# Mutating a minibinder against a Bacillales RHS-family protein

Target, an RHS-family protein from Bacillales (possibly a single domain): MTYKIGNVSKGQSKALEKVEKPDSKANVEGVYGQEAVAKGTVKGNKLKIEDFTKEILEAKPMNSPIPEKWYKKGGSISIENNGTWTYTNKSGTSVSYPNGYPDFTPFMHPNVKPVKIEVHSPKNNPKDFENTNKAARLTKDTDPPIIDIRRPPDGYTWHHHEDGKTMMLVDEDIHREFRHIGGQSKVNGKNK

Starting binder: QTEYQILEQIELRAHDLAAKAIKEQGLGGETPKDDPSLIFDIQPDQDENDPDIFEVTALNRKSGELYAFEVNVKTKKVKRIPPQ

Computed backbone of the complex, before any changes:
Amino acid sequence: MTYKIGNVSKGQSKALEKVEKPDSKANVEGVYGQEAVAKGTVKGNKLKIEDFTKEILEAKPMNSPIPEKWYKKGGSISIENNGTWTYTNKSGTSVSYPNGYPDFTPFMHPNVKPVKIEVHSPKNNPKDFENTNKAARLTKDTDPPIIDIRRPPDGYTWHHHEDGKTMMLVDEDIHREFRHIGGQSKVNGKNK
Amino acid sequence: QTEYQILEQIELRAHDLAAKAIKEQGLGGETPKDDPSLIFDIQPDQDENDPDIFEVTALNRKSGELYAFEVNVKTKKVKRIPPQ
Repeated sequence: MTYKIGNVSKGQSKALEKVEKPDSKANVEGVYGQEAVAKGTVKGNKLKIEDFTKEILEAKPMNSPIPEKWYKKGGSISIENNGTWTYTNKSGTSVSYPNGYPDFTPFMHPNVKPVKIEVHSPKNNPKDFENTNKAARLTKDTDPPIIDIRRPPDGYTWHHHEDGKTMMLVDEDIHREFRHIGGQSKVNGKNK
Repeated sequence: QTEYQILEQIELRAHDLAAKAIKEQGLGGETPKDDPSLIFDIQPDQDENDPDIFEVTALNRKSGELYAFEVNVKTKKVKRIPPQ
């Protein structure tokens, strides 16, 4: 079961909890209309599909969705003046790519902080999953629970941070929708 | 194994089949590479009705040209189609 992630505006999941309290000195205008789950943040100017010239496409983050397909699916793309791309899907969920790498921080499991592991090989995901599950102290009795120590918890995946050491437990559907794996595997470990 | 991991393995097969077609058809231009993903961003999308069929989109990052392929990972047939 994947969770629907709605509009952007963070306070993250606690935003809706405050809506029913419309008074604080400040203000009783709560976070009306906001989703309680993570949605990411949109910055920069939203582009139309015809705006993607070859010069803009050359700066496309590696393994991010191809703009033409993204727009056909009802998504949109915004680019900040500093060159950061943000993809927003049709449900309003956004992922930004600072320095060309996706920032999945808003989509991490709330109970699992990033962990560092010694990476044995980029191609040995089951070993990294086992080491990571252990480093995160996940068991069959934790939240989230582990069904198989050599696999991520159900509904999530261990995302390899670009620093090469940090693993983040990220919503599996979000990770898959915003990050494609093909191009990375071809250039990984090659002379560039 | 999760459904996500299984799908990733199949997507890599579709990616590689499309990359082979790109190389064979010379779509990387005058100096094709041994690995088209150095020039192309290749992204397979599984068909909603047939798990063996993928629409594979290939963006040439240097030219901005867009190509598409219908790939059957079971039969290994690759057919060039208009980009959607």

All structures and binding effects here are computed predictions, and none has been measured.

## The first strand, its neighbours and the N-terminus

Is Asp35→Met/Gln43→His expected to increase the binder's affinity? Asp35 grazes target Lys186, while Gln43 hydrogen-bonds to the backbone of target Ser64 and Ile66 and packs against Pro65, Ile66 and His180.

No; a large decrease is expected, and the starting design remains the reference. No reliable binding pose emerges. Histidine may be unable to reproduce glutamine's hydrogen bonds, but neither mutation is tested alone.

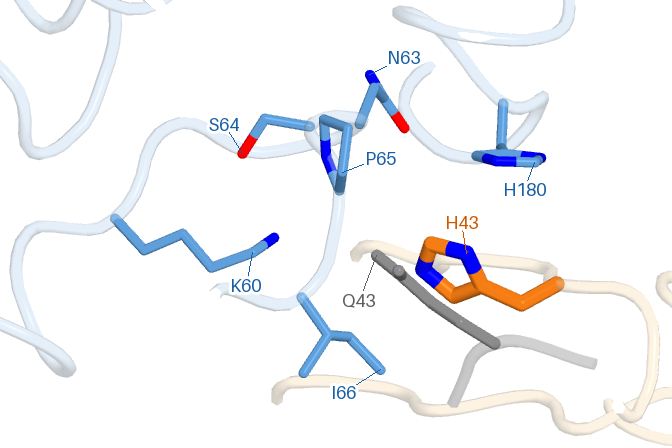
Gln43→His, old side chain gray and new orange, with target residues including Ser64, Pro65 and Ile66 in blue. In every panel, a dashed line is a polar contact in that particular model; the discussion ignores those that don't recur across predictions.

Does Thr2→Ser impair binding? Thr2 only brushes target Arg151 and Glu172.

No; predicted binding is left intact, and the reference stands. Ser2 rests against Arg151, so the missing methyl group probably contributes little.

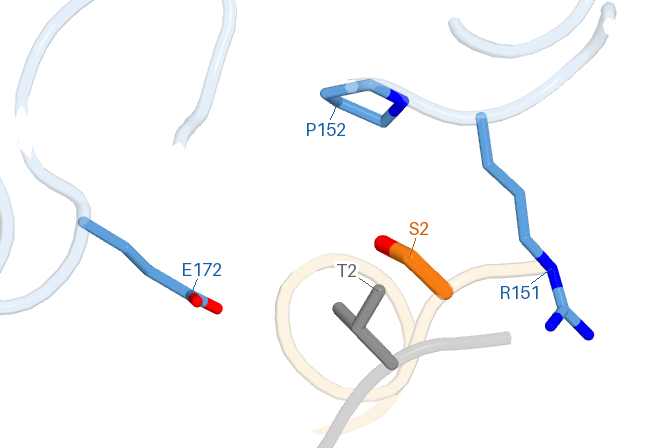
Thr2→Ser with target Arg151, Pro152 and Glu172.

Does Leu59→Phe lose or gain affinity? Leu59, on the second strand, sits against target Leu57 and Ile66.

It is predicted to lose affinity and is dropped. Phe59 keeps both partners and adds target Lys60, while binder Asp41 and Arg61 reach target Asn63 and Met62, respectively. Despite these additions, the rigid ring may fit this hydrophobic patch less well than leucine.

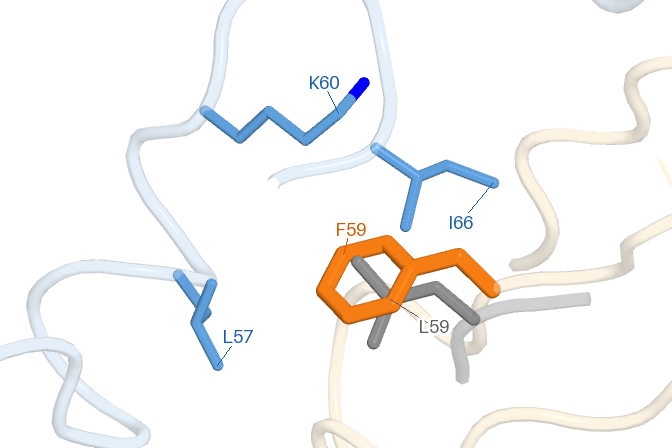
Leu59→Phe with target Leu57, Lys60 and Ile66.

How would Thr2→Val, which removes a hydroxyl at the fringe of target Arg151 and Glu172, change the interaction?

In the prediction it hardly changes, so threonine stays. The binder shifts and Val2 makes no lasting contact, again suggesting a position of little weight.

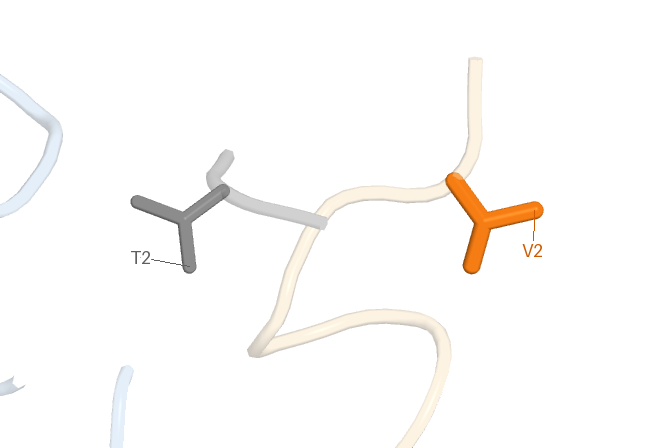
Thr2→Val, with the old binder laid onto the new pose and no target residue near enough to draw.

Is Thr2→Ser/Asp16→Asn expected to increase affinity? Thr2 skims target Arg151 and Glu172; Asp16, on the first helix, has no stable target contact.

Yes, an increase is expected, and this becomes the reference. Ser2 grazes Arg151 and Asn16 remains out of contact, but binder Leu12 now meets target Ile181 and binder Glu55 forms a salt bridge with target Lys69. Since Ser2 alone was neutral, removing the charge at position 16 may help indirectly, by itself or together with Ser2.

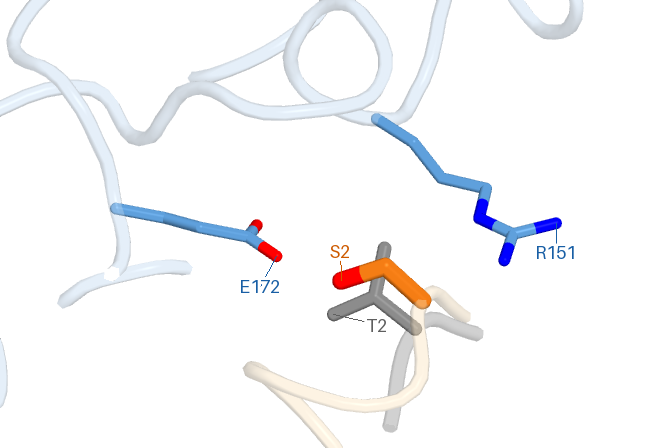
Thr2→Ser with target Arg151 and Glu172.

## The sheet and its connecting loop

Does Ile53→Leu impair binding? Ile53, on the second strand, makes no lasting contact with the target.

No; binding is predicted to stay about the same, and the reference is kept. Leu53 is equally uninvolved, as might be expected for a conservative swap outside the interface.

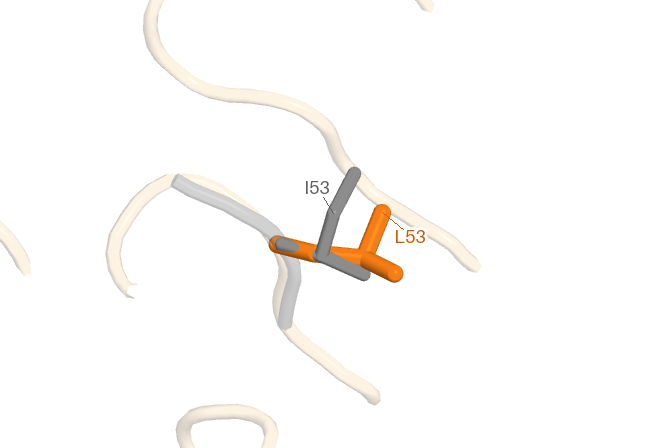
Ile53→Leu, with no target residue near enough to draw.

Does Leu66→Phe lose or gain affinity? Leu66, on the third strand, lies against target Glu68.

It loses predicted affinity and is set aside. Phe66 touches target Ile66 as well as Glu68. The added contact does not explain the loss, though the ring may crowd this spot.

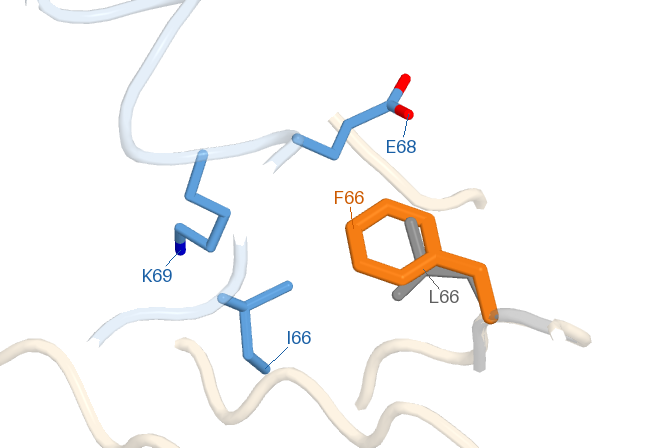
Leu66→Phe with target Ile66, Glu68 and Lys69.

How would Lys62→Glu change the interaction? Lys62, in the loop between the second and third strands, forms a salt bridge with target Glu58.

It would weaken the modelled interaction, so lysine stays. Glu62 barely reaches target Lys54 and Glu58, and the recently gained contacts of binder Leu12 and Glu55 disappear. Replacing an attractive charge pair with two acids is a likely cause.

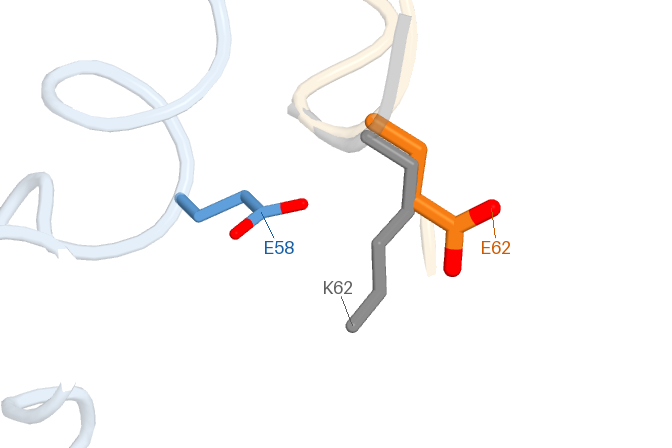
Lys62→Glu with target Glu58.

Is Ser63→Tyr expected to increase affinity? Ser63, in the same loop, lightly touches target Lys54.

Yes, an increase is expected, making this the new reference. Tyr63 also just grazes Lys54, but the binder repositions. Its Asp41 packs against target Asn63 and hydrogen-bonds to that residue's backbone, and its Gln43 trades target His180 for Arg179. Binder Leu12 and His15 let go of target Ile181 and Gly182. The benefit probably comes from this reseating rather than from direct contact by the ring.

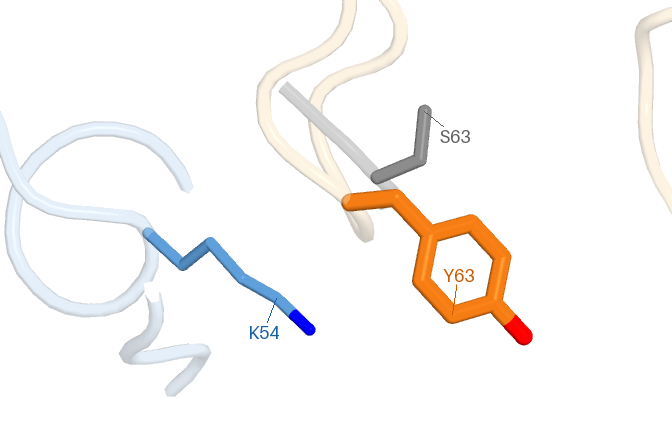
Ser63→Tyr with target Lys54.

Does Ile42→Ser impair binding? Ile42, on the first strand, makes only glancing contact with target Asn63.

Yes, predicted binding is severely impaired, and isoleucine stays. In a shifted pose, Ser42 skims target His180, Gly182 and Gly183. Binder His15 and Arg61 gain contacts, but Asp41 loses its packing on target Asn63, and Gln43 and Pro44 lose target Arg179. Isoleucine, which favors strands, may hold these neighbours in place.

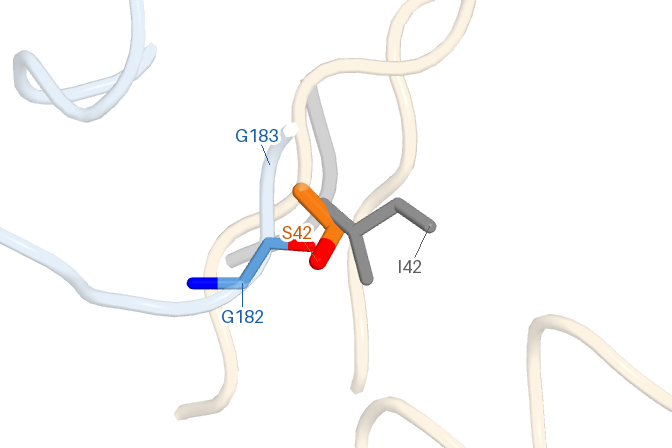
Ile42→Ser with target Gly182 and Gly183.

Does Pro44→Tyr/Leu66→Tyr lose or gain affinity? The backbone of Pro44 hydrogen-bonds to target Arg179, and Leu66 rests on target Glu68.

A large loss is predicted, and the pair is discarded. The binder moves, with Tyr44 against target Gly182 and Tyr66 against target Ile66 and Glu68. Binder Asp45 loses its salt bridge to Arg179, and Asp41 its packing on target Asn63. Both mutations may contribute, as phenylalanine at position 66 was already unfavorable.

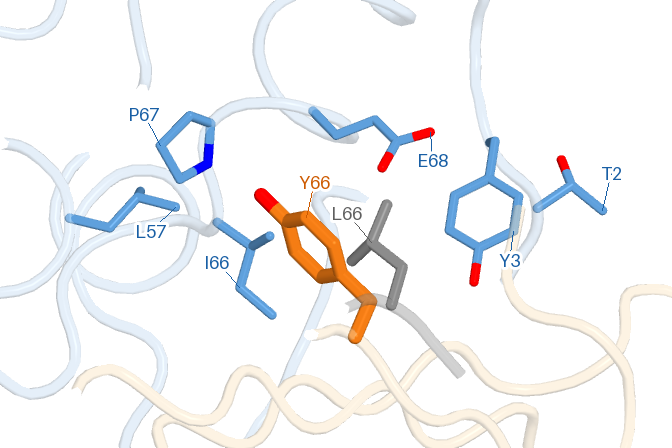
Leu66→Tyr with target residues including Ile66, Pro67 and Glu68.

How would Gly64→Thr change the interaction? Gly64, on the third strand, brushes target Tyr3, Lys54 and Leu57.

It would greatly weaken predicted binding, so glycine stays. Thr64 finds no stable partner as the pose shifts. Binder Gln43 returns to target His180, while the packing of Asp41 on target Asn63 and the contacts of Gln43 and Pro44 with target Arg179 vanish. A branched side chain may not suit the space or backbone shape here.

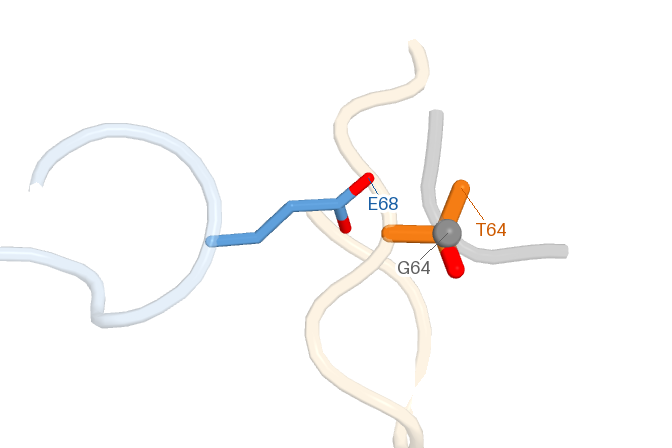
Gly64→Thr near target Glu68, with the old binder laid onto the new pose.

## The first helix and the contacts along the sheet

Is Tyr4→Ile expected to increase affinity? Tyr4, on the first helix, packs against target Thr157, Glu172 and Arg176 and hydrogen-bonds to His175.

Yes, an increase is expected, and this variant becomes the reference. Ile4 keeps only Glu172 and Arg176. The binder shifts, its Leu7 leaves Arg176, and its Glu8 forms a salt bridge with that arginine. The smaller side chain may let the helix settle where this charge pair can form.

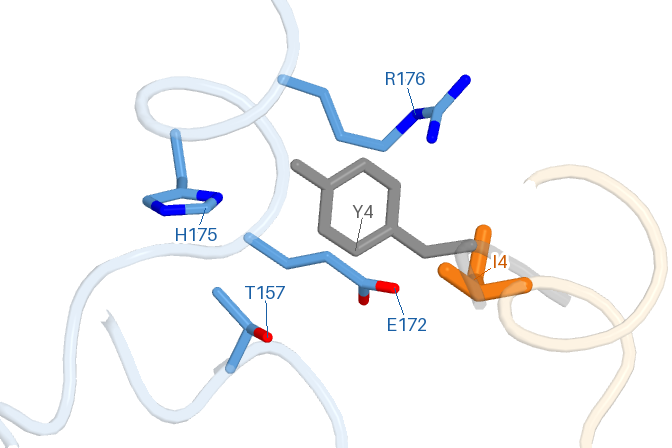
Tyr4→Ile with target Thr157, Glu172, His175 and Arg176.

Does Glu8→Tyr/Tyr63→Phe impair binding? Glu8 hydrogen-bonds to target Asn124 besides pairing with Arg176, and Tyr63 grazes target Lys54.

Yes, modelled binding is impaired, and the reference holds. The pose changes, with Tyr8 only skimming target Gln184 and Phe63 still grazing Lys54. Losing the glutamate's bonds is the likelier cause, though this trial cannot separate the two mutations.

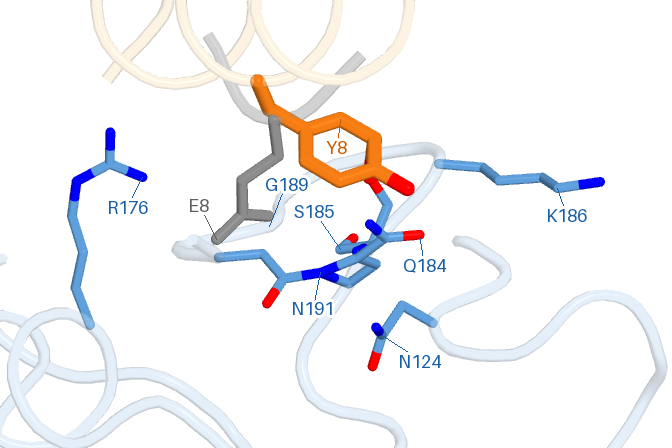
Glu8→Tyr with target residues including Asn124, Arg176 and Gln184.

Does Glu8→Ser, replacing that same partner of target Asn124 and Arg176, lose or gain affinity?

It is predicted to lose affinity and is not kept. Ser8 holds no target residue, and as the binder shifts, its Ile4 leaves target Glu172 and its Glu11 loses a salt bridge to Arg176. Glutamate's reach and charge, which tyrosine and serine cannot match together, seem to anchor the helix.

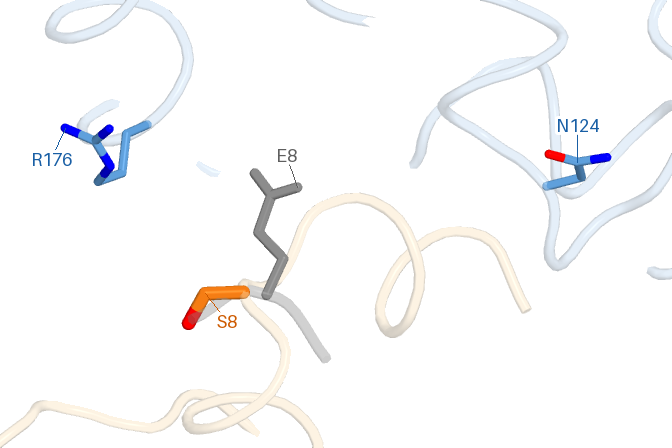
Glu8→Ser with target Asn124 and Arg176.

How would Gln5→Arg/Asp41→Ser change the interaction? Gln5 brushes target Asn124, Phe129 and Arg151. Asp41 forms a salt bridge with target Lys60 and both packs against Asn63 and hydrogen-bonds to its backbone.

It would weaken the computed interaction sharply, so neither is carried forward. Arg5 lies against Asn124, and Ser41 hydrogen-bonds to Lys60 and the backbone of target Met62. In the shifted pose, binder His15 and Arg61 gain contacts, but Glu8 loses its bridge to target Arg176 and Gln43 its hydrogen bonds to Asn63. Either the lost acid or a new positive charge near target arginines could be responsible.

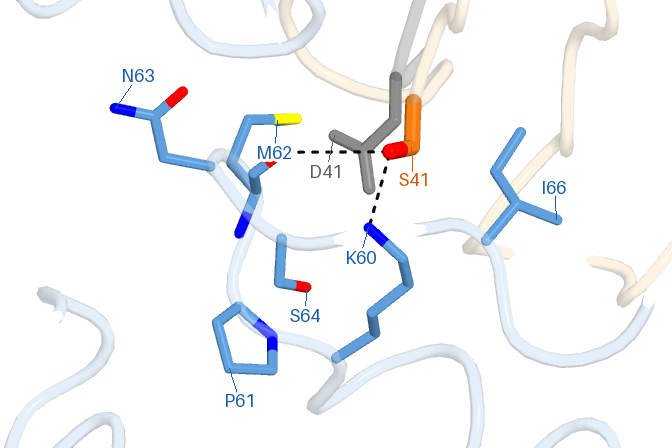
Asp41→Ser with target residues including Lys60, Met62 and Asn63.

Is Lys62→His expected to increase affinity? In the current reference, Lys62 only grazes target Lys54 and Glu58.

No; no change is expected, and lysine is retained. His62 keeps those light contacts, while the pose shifts and binder Ser37 meets target Val187. A positive charge seems dispensable in this pose, although an acid was unfavorable earlier.

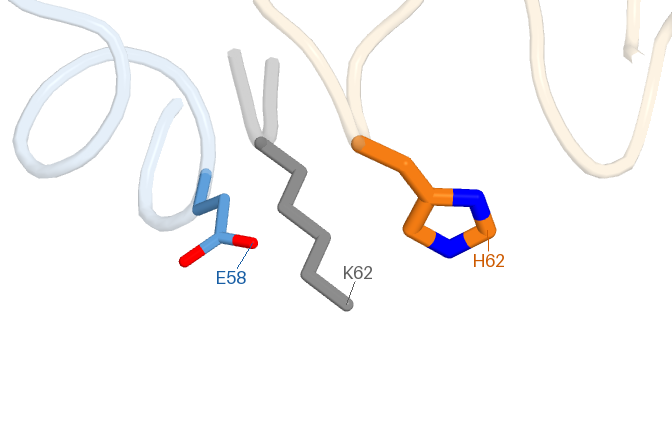
Lys62→His with target Glu58.

## What this target wants from a binder

The best design carries Thr2→Ser/Tyr4→Ile/Asp16→Asn/Ser63→Tyr. It is predicted to bind far better than the start, with a confidently modelled interface.

Its sequence: QSEIQILEQIELRAHNLAAKAIKEQGLGGETPKDDPSLIFDIQPDQDENDPDIFEVTALNRKYGELYAFEVNVKTKKVKRIPPQ

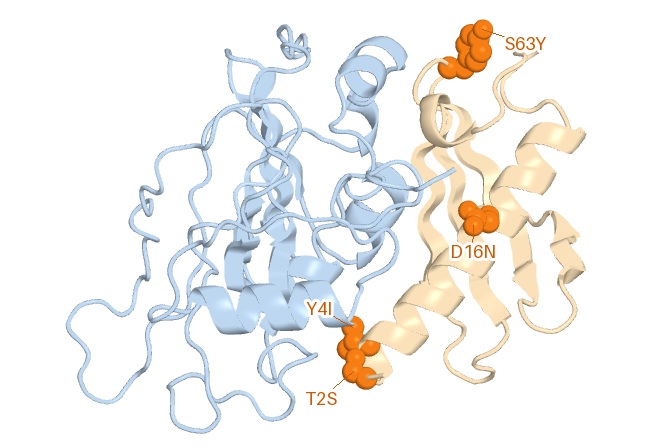
The final complex, target pale blue and binder pale orange, with side chains that differ from the start as orange spheres.

The predictions favor binder acids facing the target's basic residues: Glu8 and Glu11 at Arg176, Asp41 at Lys60, and Asp45 at Lys69 and Arg179. Of these, only Glu8 is tested alone. Between the strand's acids, binder Gln43 hydrogen-bonds to the backbone of target Asn63, Ser64 and Ile66, and the backbone of binder Pro44 engages target Arg179.

For packing, they favor aliphatic over aromatic side chains: Ile4 against target Glu172 and Arg176, Leu59 against target Leu57, Lys60 and Ile66, and Leu66 against target Glu68. Binder Ile42, Tyr63 and Gly64 hardly touch the target, yet appear to set the pose. Binder positions 2 and 53 tolerate the conservative swaps tried.

The predictions argue against rings at binder positions 59 and 66, an acid at 62, serine at 8 or 42, and threonine at 64. Extra contacts alone do not promise better predicted binding, especially when they cost the binder its hold on target Asn63, Arg176 or Arg179.